User: The target is a DNA starvation/stationary phase protection protein from Eubacteriales, and the binder is a 63-residue minibinder.
Target sequence: MEKLNVYLADLVGAHAKLQNMHWNVVGEHFKMVHEYTETIYRQLYEYIDKVAEYMVMNGKRPFASLKDFAENTTIAQLKSEEYKAGEVVRYSLAIVRALKESAHEIHEETECYLLQGLLEEQIASYSKHIWFLNSMIQPSHR
Starting binder: QLTEKEKQIEFIIKRAAKRFANAIETYEAASGDDDDEEAIETFISQLEDAVQDLIKNLTKALQ

Here is the predicted structure of the unmutated complex.
């Protein structure tokens, strides 16, 4: 359960980092990156609630304060500054990879079918985002 | 086989390793400006914070 609470903090940290980039992305491909970061962080917002509610259902106390999330997330935050679209795509890829790795570790350690099912849906979504983000980074073969 | 205390110490160390890895990936994902002193300063600050947190959590676990 301690790893799940860190994963919850990472979902919150990732949501905040993506929202920062959503607000602050500039440059070529702005619209696509602006919209895609929103797609991801809205999905993470739903995951936050599902993970926290799973913990409460099992008699555990999820992290809930800004201080708890800031102190426990492993996701490195960004300053409140402008970021180029290419940076945002690379930052987003790193975030989703970290979330997928954390979700996978918990999935392999738990015997609870409800938690396994919850994490499998999240891992499938992360895998699709990684495919899309990698495709955005890949150089043109003209 | 790990005892309960050894499992707690392992968790603390692995969490710190994730913080280090995430700080490294964030620095590597920054734009390709080789002279970005602000990105370097942010990276060093994130590493220092992770080390301080590691020391704090290990100290508490060993008491």
């Amino acid at each position: 359960m301690e790893k799940l609470n860190v994963y919850l903090a990472d979902l919150v940290g990732a949501h905040a980092k993506l929202q920062n980039m959503h607000w602050n992305v500039v440059g070529e491909h702005f619209k696509m990156v602006h919209e895609y970061t929103e797609t991801i962080y809205r999905q993470l917002y739903e995951y936050i609630d599902k993970v926290a509610e799973y913990m409460v259902m099992n008699g555990k106390r999820p992290f809930a304060s800004l201080k708890d999330f800031a102190e426990n997330t492993t996701i490195a935050q960004l300053k409140s500054e402008e970021y180029k679209a290419g940076e945002v795509v690379r930052y987003s890829l790193a975030i989703v990879r970290a979330l997928k790795e954390s979700a996978h570790e918990i999935h392999e350690e738990t015997e609870c079918y409800l938690l396994q099912g919850l994490l499998e849906e999240q891992i499938a979504s992360y895998s699709k985002h990684i495919w899309f983000l990698n495709s955005m980074i890949q150089p043109s073969h003209r | 086989q790990l005892t309960e205390k050894e499992k707690q110490i392992e968790f603390i160390i692995k969490r710190a390793a994730k913080r280090f890895a995430n700080a490294i990936e964030t620095y590597e994902a920054a734009s390709g400006d080789d002279d970005d002193e602000e990105a370097i300063e942010t990276f060093i600050s994130q590493l220092e914070d992770a080390v301080q947190d590691l020391i704090k959590n290990l100290t508490k676990a060993l008491q």
How does the starting design sit on the target?

Model: Everything here is computed: the structures are models, and each outcome is a predicted change in binding, not a measured one. In the model, two binder helices lie against the target. Helix 1 does most of the work. Its Phe11 packs against target Glu2, Lys3 and Val6, and Arg15 hydrogen-bonds to the backbone of target Glu71 and Asn72. Lys18 forms a salt bridge with target Glu105, while Asn22 hydrogen-bonds to target Thr74. Further along, Glu25 rests on target Ala94, Thr26 hydrogen-bonds to target Lys17, and Ala29 sits on target Arg90 and Tyr91. Helix 2 adds a salt bridge from Glu38 to target Lys79 and a hydrogen bond from Gln46 to the backbone of target Gln77. This design is the first reference.

User: Take F11D/E38Y. Phe11 packs on target Glu2, Lys3 and Val6, and Glu38 pairs with target Lys79 but lies near target Glu81, a like charge. Is this variant predicted to bind the target worse?

Model: Yes, worse, so the reference stays. The model gives no reliable placement for Asp11 or Tyr38. A likely factor is the loss of the aromatic ring at 11, since a small charged side chain cannot replace its greasy contact with Val6. The two substitutions came together, so their shares cannot be separated.

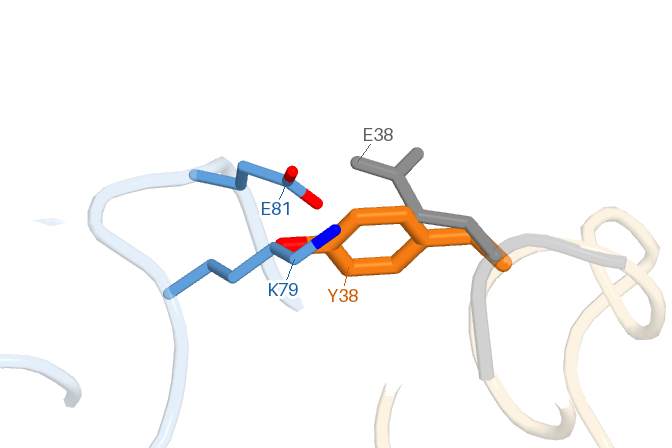
Close-up of E38Y laid onto the earlier design's pose, with target Lys79 and Glu81; the old side chain is gray, the new one orange and the target's residues blue. Each close-up shows one of several predicted models, with close polar atoms joined by dashes; the text goes by what most predictions agree on, which may be fewer bonds.

User: What is the expected binding outcome of R15V/N22S? Arg15 reaches the backbone of target Glu71 and Asn72, and Asn22 hydrogen-bonds to both the side chain and the backbone of target Thr74.

Model: The prediction is much improved binding, and this variant becomes the reference. Val15 makes only light contact with target Val6 and Thr74. Ser22 leaves Thr74, packs on target Ile75 and hydrogen-bonds to the backbone of target Ala76. One inference is that a short polar side chain suits position 22 because it can sit close to the loop. The pair gives no way to divide the predicted gain between the two positions.

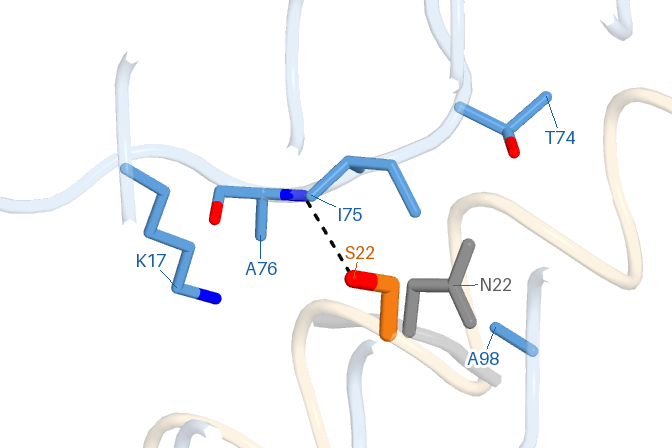
Close-up of N22S with target Lys17, Thr74, Ile75, Ala76 and Ala98.

User: Val15 now only grazes target Val6 and Thr74. If it isn't too much trouble, could you let me know whether V15I is likely to hurt the predicted interaction?

Model: No, the predicted interaction probably stays about the same, and the reference is kept. Ile15 packs more fully on the same two target residues. The extra carbon adds contact, but apparently not enough to matter in the prediction.

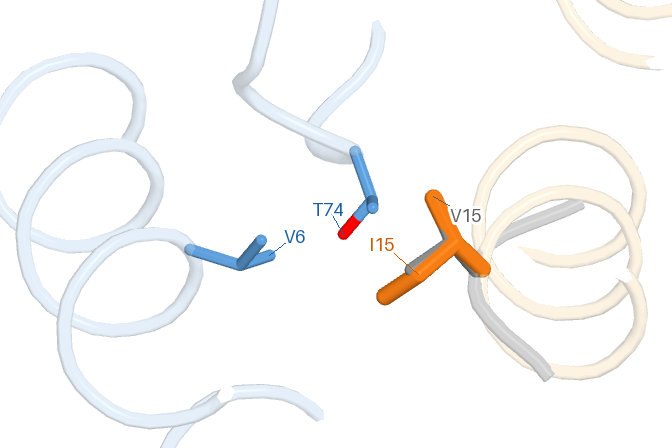
Close-up of V15I with target Val6 and Thr74.

User: Next is E25K/A29R, at two helix 1 positions. Glu25 packs on target Ala94; Ala29 packs on target Arg90 and Tyr91, and its backbone hydrogen-bonds to Arg90. Is the variant predicted to bind worse?

Model: Yes, far worse, and the reference does not change. Neither new side chain is placed with confidence. Both substitutions bring positive charge to a surface that includes target Arg90, so repulsion is a plausible cause, though the pair does not show which one does the damage.

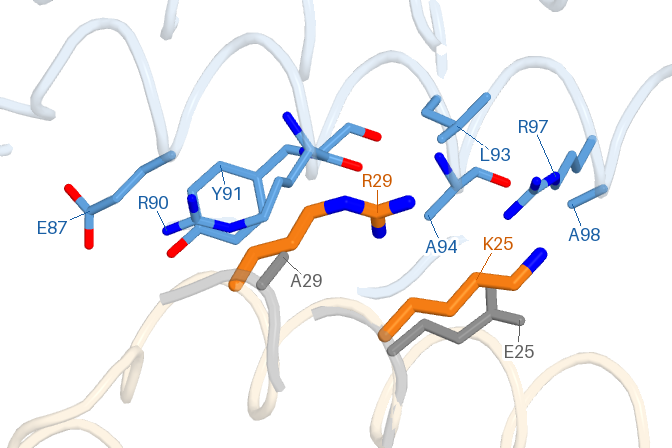
Close-up of A29R and E25K laid onto the earlier design's pose, with target Glu87, Arg90, Tyr91, Leu93, Ala94, Arg97 and Ala98.

User: What is the expected binding outcome of F11Y/K18E? Phe11 still packs on target Glu2, Lys3 and Val6. In the reference, Lys18 packs on target Thr74, hydrogen-bonds to target Ser102 and forms the salt bridge with target Glu105.

Model: The prediction is greatly diminished binding, so the reference holds. The model is unsure where Tyr11 and Glu18 go. The simplest inference concerns charge: Glu18 would face target Glu105 with the same sign, turning an attraction into a repulsion. Whether the added hydroxyl of Tyr11 also costs something cannot be told from this pair.

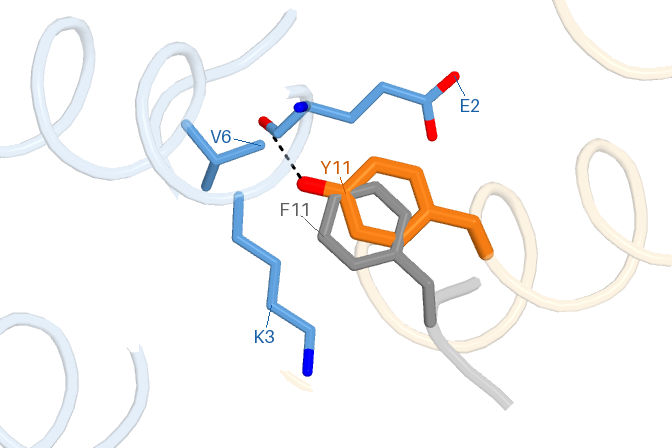
Close-up of F11Y with target Glu2, Lys3 and Val6.

User: Could you tell me whether K18H/T26W is likely to hurt the predicted interaction? Lys18 has the contacts just described, and Thr26 hydrogen-bonds to target Lys17 and packs on target Tyr91.

Model: Yes, it likely hurts it badly, and the reference remains in place. No trustworthy position emerges for His18 or Trp26. Histidine is shorter than lysine and often uncharged, so it may be a poorer partner for target Glu105, while tryptophan is far bulkier than threonine. Either could be responsible.

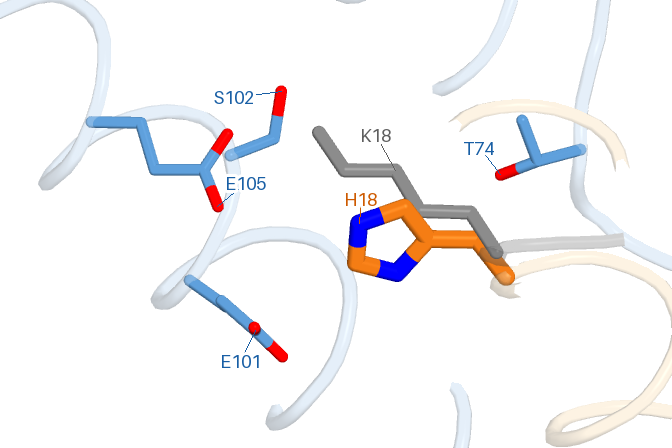
Close-up of K18H with target Thr74, Glu101, Ser102 and Glu105.

User: Now F11V alone, with Phe11 packing on target Glu2, Lys3 and Val6 as before. Is the variant predicted to bind the target worse?

Model: Yes, far worse, so the reference keeps Phe11. The model cannot settle Val11 against the target. Because this is a single substitution, the predicted loss belongs to position 11. Valine is still greasy, so what is missing is probably the size of the phenylalanine ring.

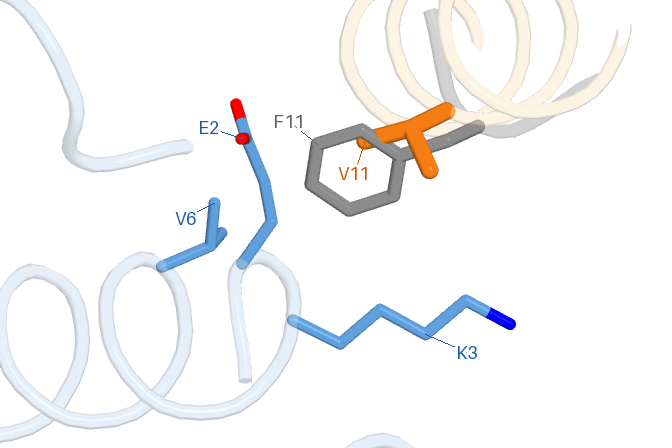
Close-up of F11V with target Glu2, Lys3 and Val6.

User: What is the expected binding outcome of A29I/D53K? Ala29 packs on target Arg90 and Tyr91, with its backbone bonded to Arg90, and Asp53 on helix 2 has no steady contact with the target.

Model: The prediction is improved binding, and this variant is the new reference. Ile29 packs on target Glu87, Arg90 and Tyr91, though the backbone hydrogen bond is gone. Lys53 packs on target Glu71 and hydrogen-bonds to the backbone of target Ala70 and Glu71. Binder Arg19 also gains hydrogen bonds to the backbone of target Glu71, Asn72 and Thr73, while Ser22 no longer packs on Ile75. A larger greasy side chain at 29 and a positive charge beside Glu71 both make sense, but the pair leaves their shares open.

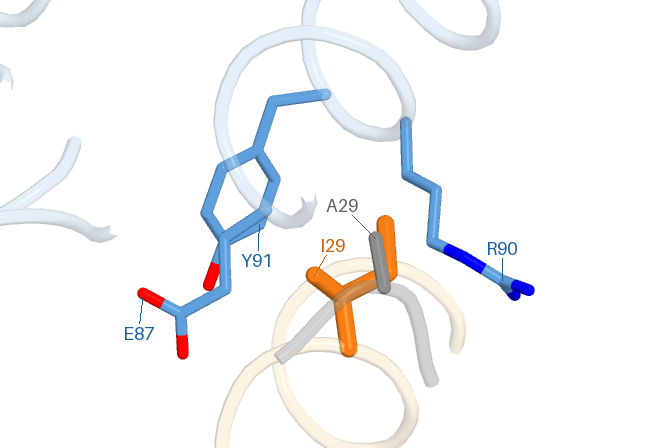
Close-up of A29I with target Glu87, Arg90 and Tyr91.

User: Would A30Q/E38Q be likely to hurt the predicted interaction? Ala30 lightly touches target Glu87 and Tyr91, and Glu38 has its salt bridge with target Lys79 and the like charge of target Glu81 nearby.

Model: No, it probably stays about the same, and the reference is unchanged. Gln30 brushes target Leu78 and Tyr91, and Gln38 lies loosely by Lys79 and Glu81. The salt bridge disappears, as do the contacts of Thr26 and the Gln46 hydrogen bond. A neutral Gln38 gives up the attraction to Lys79 but also the repulsion from Glu81, which may be why little changes.

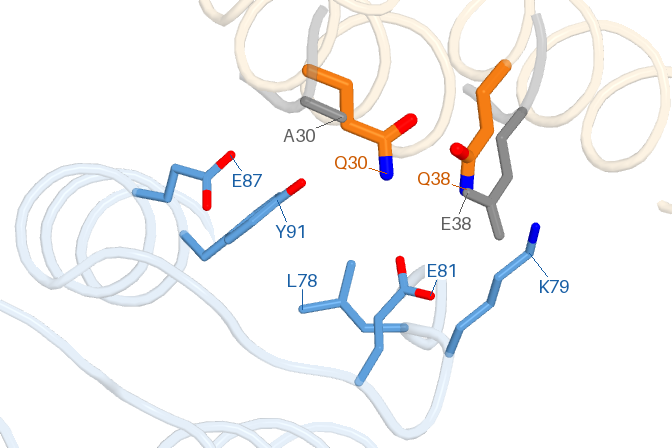
Close-up of E38Q and A30Q with target Leu78, Lys79, Glu81, Glu87 and Tyr91.

User: Is the V15S/R19T variant predicted to bind the target worse? Val15 makes its light contact with target Val6 and Thr74, while Arg19 packs on Thr74 and hydrogen-bonds to the backbone of target Glu71, Asn72 and Thr73.

Model: Yes, worse, and the reference carries on. Ser15 only grazes Thr74, and Thr19 still packs there but makes none of the three backbone hydrogen bonds. Threonine is probably too short to reach them. Ser15 may add to the loss by being less greasy than valine.

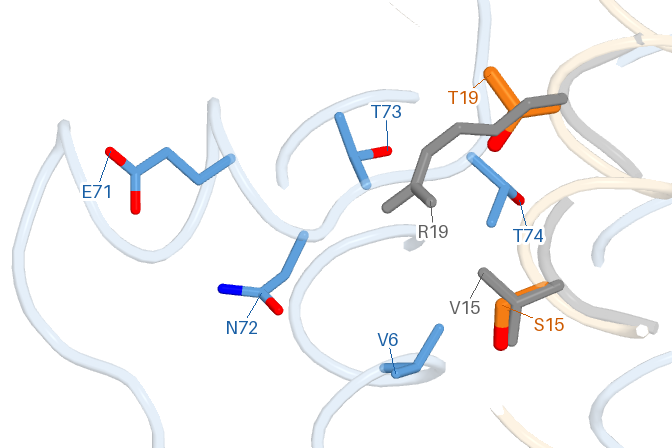
Close-up of R19T and V15S with target Val6, Glu71, Asn72, Thr73 and Thr74.

User: What is the expected binding outcome of E38N/Q46A? Glu38 has the Lys79 salt bridge, and Gln46 hydrogen-bonds to the backbone of target Gln77.

Model: The prediction is diminished binding, so the reference is not replaced. Asn38 hydrogen-bonds to both target Lys79 and Glu81, but Ala46 has no steady contact. Alanine has no polar group to replace glutamine's hydrogen bond, which may contribute. That is tentative: the A30Q/E38Q variant also lost this bond without a predicted penalty.

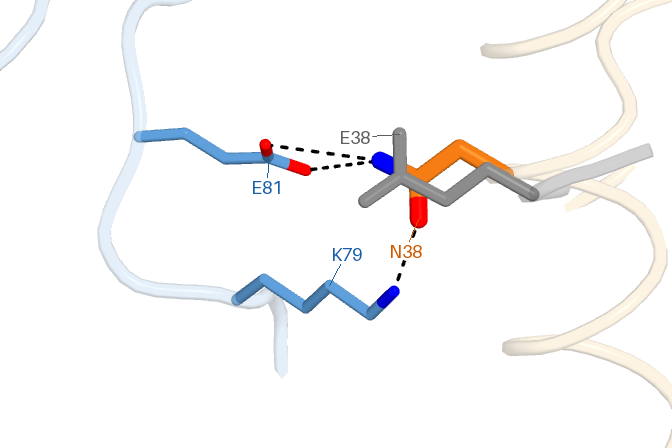
Close-up of E38N with target Lys79 and Glu81.

User: Could you say whether T26W/E38R is likely to hurt the predicted interaction? Thr26 bonds to target Lys17 and packs on target Tyr91, and Glu38 pairs with target Lys79.

Model: Yes, it likely hurts it a great deal, and the reference stands. Yet the contacts look busy: Trp26 packs on target Leu78 and Tyr91 and hydrogen-bonds to Tyr91, while Arg38 forms a salt bridge with target Glu81. They do not explain the size of the drop. Tryptophan's bulk is one possible cost; reversing the charge beside Lys79 is another.

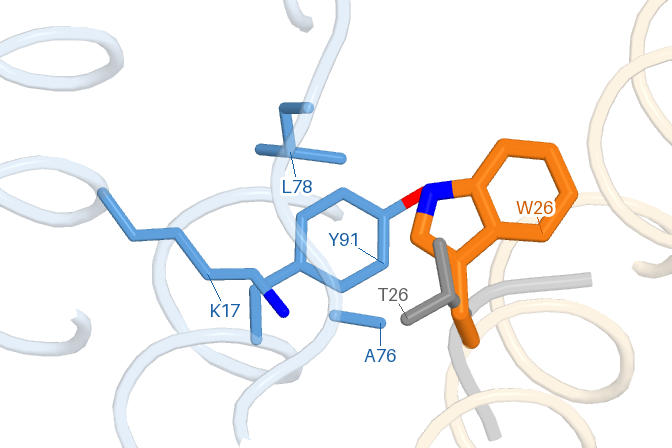
Close-up of T26W with target Lys17, Ala76, Leu78 and Tyr91.

User: And A30Q by itself, where Ala30 lightly touches target Glu87 and Tyr91? Is that variant predicted to bind worse?

Model: No, about equally, so the reference keeps Ala30. Gln30 makes only slight contact with Tyr91. The hydrogen bonds of Thr26 to Lys17 and Gln46 to the Gln77 backbone drop out of this model, while Val15 packs more firmly on Thr74. The contact at 30 is slight with either side chain, which probably explains why the swap matters so little.

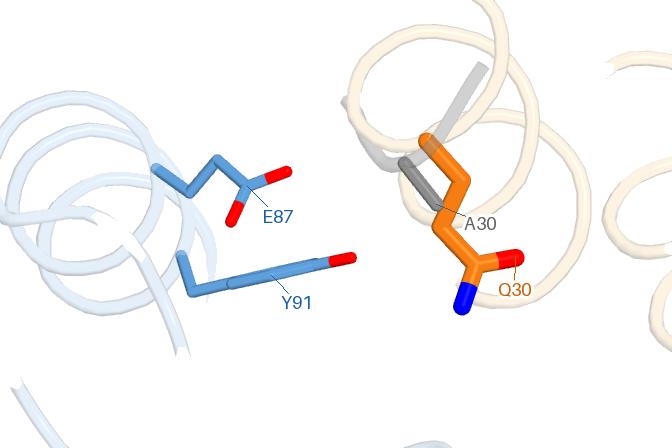
Close-up of A30Q with target Glu87 and Tyr91.

User: What is the expected binding outcome of A23L? Ala23 has just a light touch on target Ala76.

Model: The prediction is essentially unchanged binding, and the reference stays as it is. Leu23 packs properly on Ala76, and Thr42 now packs on target Lys79, but Arg19 loses its hydrogen bond to the Glu71 backbone. The added greasy contact may simply be offset by that loss.

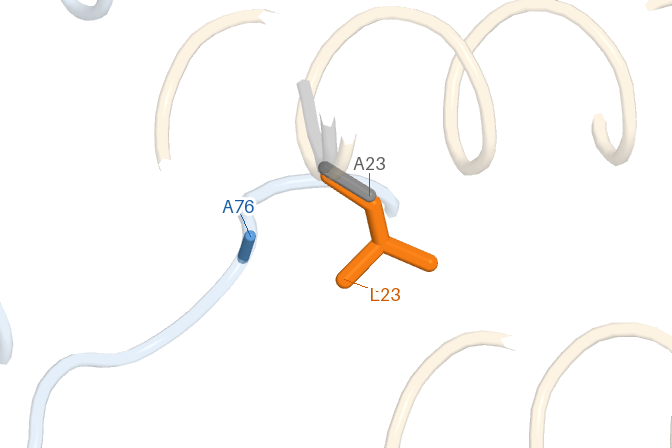
Close-up of A23L with target Ala76.

User: Consider T26D on its own. Thr26 hydrogen-bonds to target Lys17 and packs on target Tyr91. Is it likely to hurt the predicted interaction?

Model: No, it should actually help, and this variant becomes the reference. Asp26 forms a salt bridge with Lys17 and still packs on Tyr91, although Lys53 loses its hydrogen bond to the Glu71 backbone. The substitution stands alone, so the predicted gain is its own. The likely reason is a negative charge placed beside a positive one.

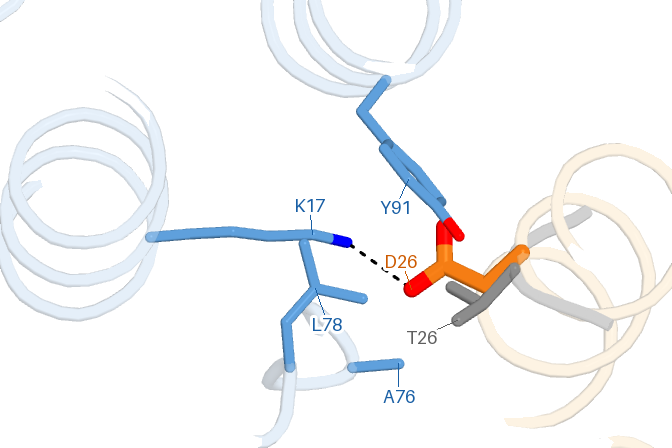
Close-up of T26D with target Lys17, Ala76, Leu78 and Tyr91.

User: Is the K18R/E25D variant predicted to bind worse? Lys18 packs on target Thr74, bonds to target Ser102 and pairs with target Glu105; Glu25 packs on target Ala94.

Model: No, about equally, and the reference is retained. Arg18 keeps the packing and the salt bridge but not the Ser102 hydrogen bond, and Asp25 still packs on Ala94. Both substitutions preserve charge, which probably explains the small effect.

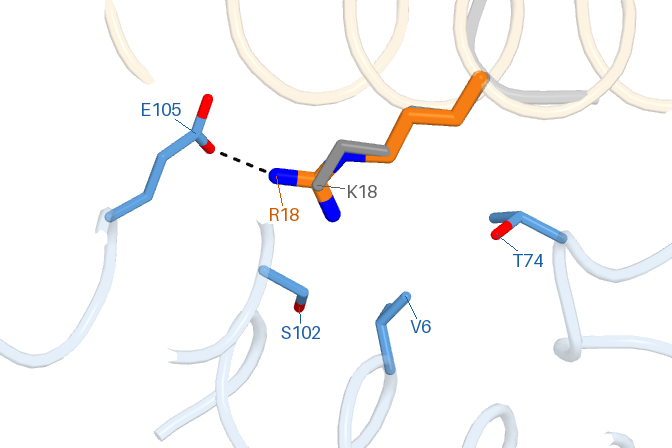
Close-up of K18R with target Val6, Thr74, Ser102 and Glu105.

User: What is the expected binding outcome of A23R/I29Q? Ala23 lightly touches target Ala76, and Ile29 packs on target Glu87, Arg90 and Tyr91.

Model: The prediction is greatly diminished binding, so the reference survives. Arg23 packs on Ala76 and hydrogen-bonds to the backbone of target Thr74, and Gln29 touches the same three residues as Ile29. The contacts therefore do not account for the drop. Swapping a greasy side chain for a polar one at 29 may be part of it, but Arg23 could be equally at fault.

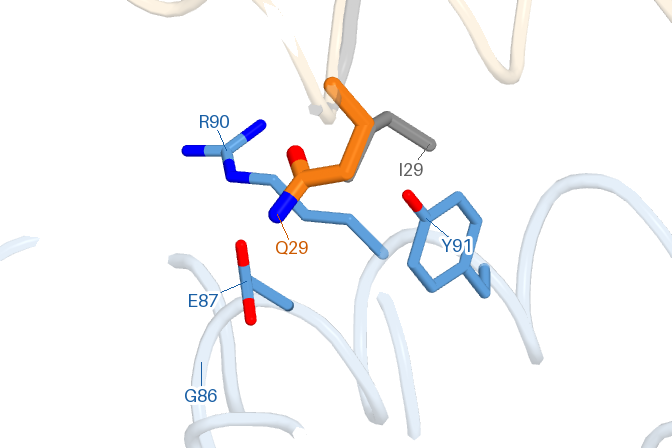
Close-up of I29Q with target Gly86, Glu87, Arg90 and Tyr91.

User: Is K56R likely to hurt the predicted interaction? Lys56, on helix 2, makes slight contact with target Glu71.

Model: No, the interaction probably stays about the same, and the reference is kept. Arg56 forms a salt bridge with Glu71 in the model. Lysine already offers the same positive charge there, so the change may add little.

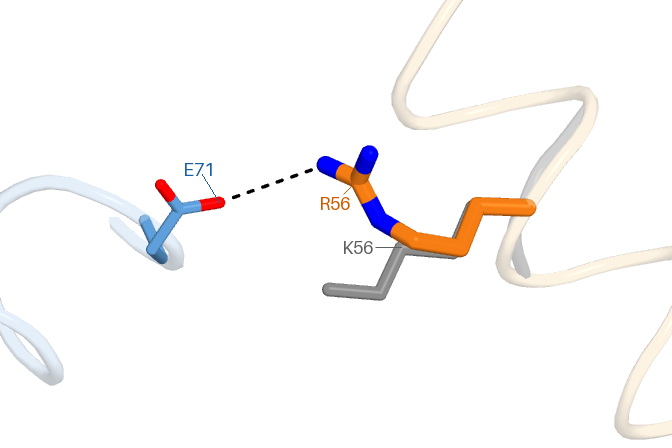
Close-up of K56R with target Glu71.

User: Which design is best overall, and how does it differ from the start?

Model: The T26D variant is the best of these by prediction. It carries R15V, N22S, T26D, A29I and D53K, and its computed binding is far better than the starting design's.
Final binder: QLTEKEKQIEFIIKVAAKRFASAIEDYEIASGDDDDEEAIETFISQLEDAVQKLIKNLTKALQ

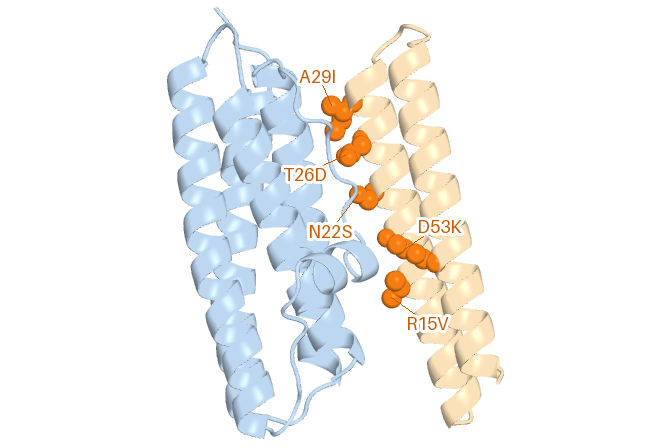
The whole final complex, with the target pale blue, the binder pale orange, and the side chains that differ from the start shown as orange spheres.

User: So what does this target want from a binder?

Model: The predictions favor a helix 1 that mixes one large aromatic anchor with well-matched charges. Phe11 is the clearest requirement: valine alone is predicted to be far worse, and the pairs containing aspartate or tyrosine also fall. Position 18 favors a positive side chain facing target Glu105; arginine is tolerated, while the pairs with glutamate or histidine do badly. Position 26 favors aspartate beside target Lys17, and both pairs that put tryptophan there are predicted to be far worse.

Other lessons are less certain because substitutions came together. Isoleucine at 29, serine at 22 and lysine at 53 each arrived in a favorable pair, and arginine or glutamine at 29 appeared only in poor ones. Arg19 looks worth keeping for its reach to the backbone of the loop at target Glu71 to Thr73. At 15, valine and isoleucine are predicted to be equivalent.

Some positions are forgiving: 30 accepts glutamine, 23 accepts leucine, and 56 accepts arginine. Glu38 looks useful but not essential, since glutamine there, paired with A30Q, cost nothing in the prediction. What to avoid is shrinking the anchor at 11, setting like charges against target Glu105 and, probably, adding positive charge near target Arg90. Nor does a longer list of contacts guarantee a better prediction: several variants here gained contacts with no predicted benefit.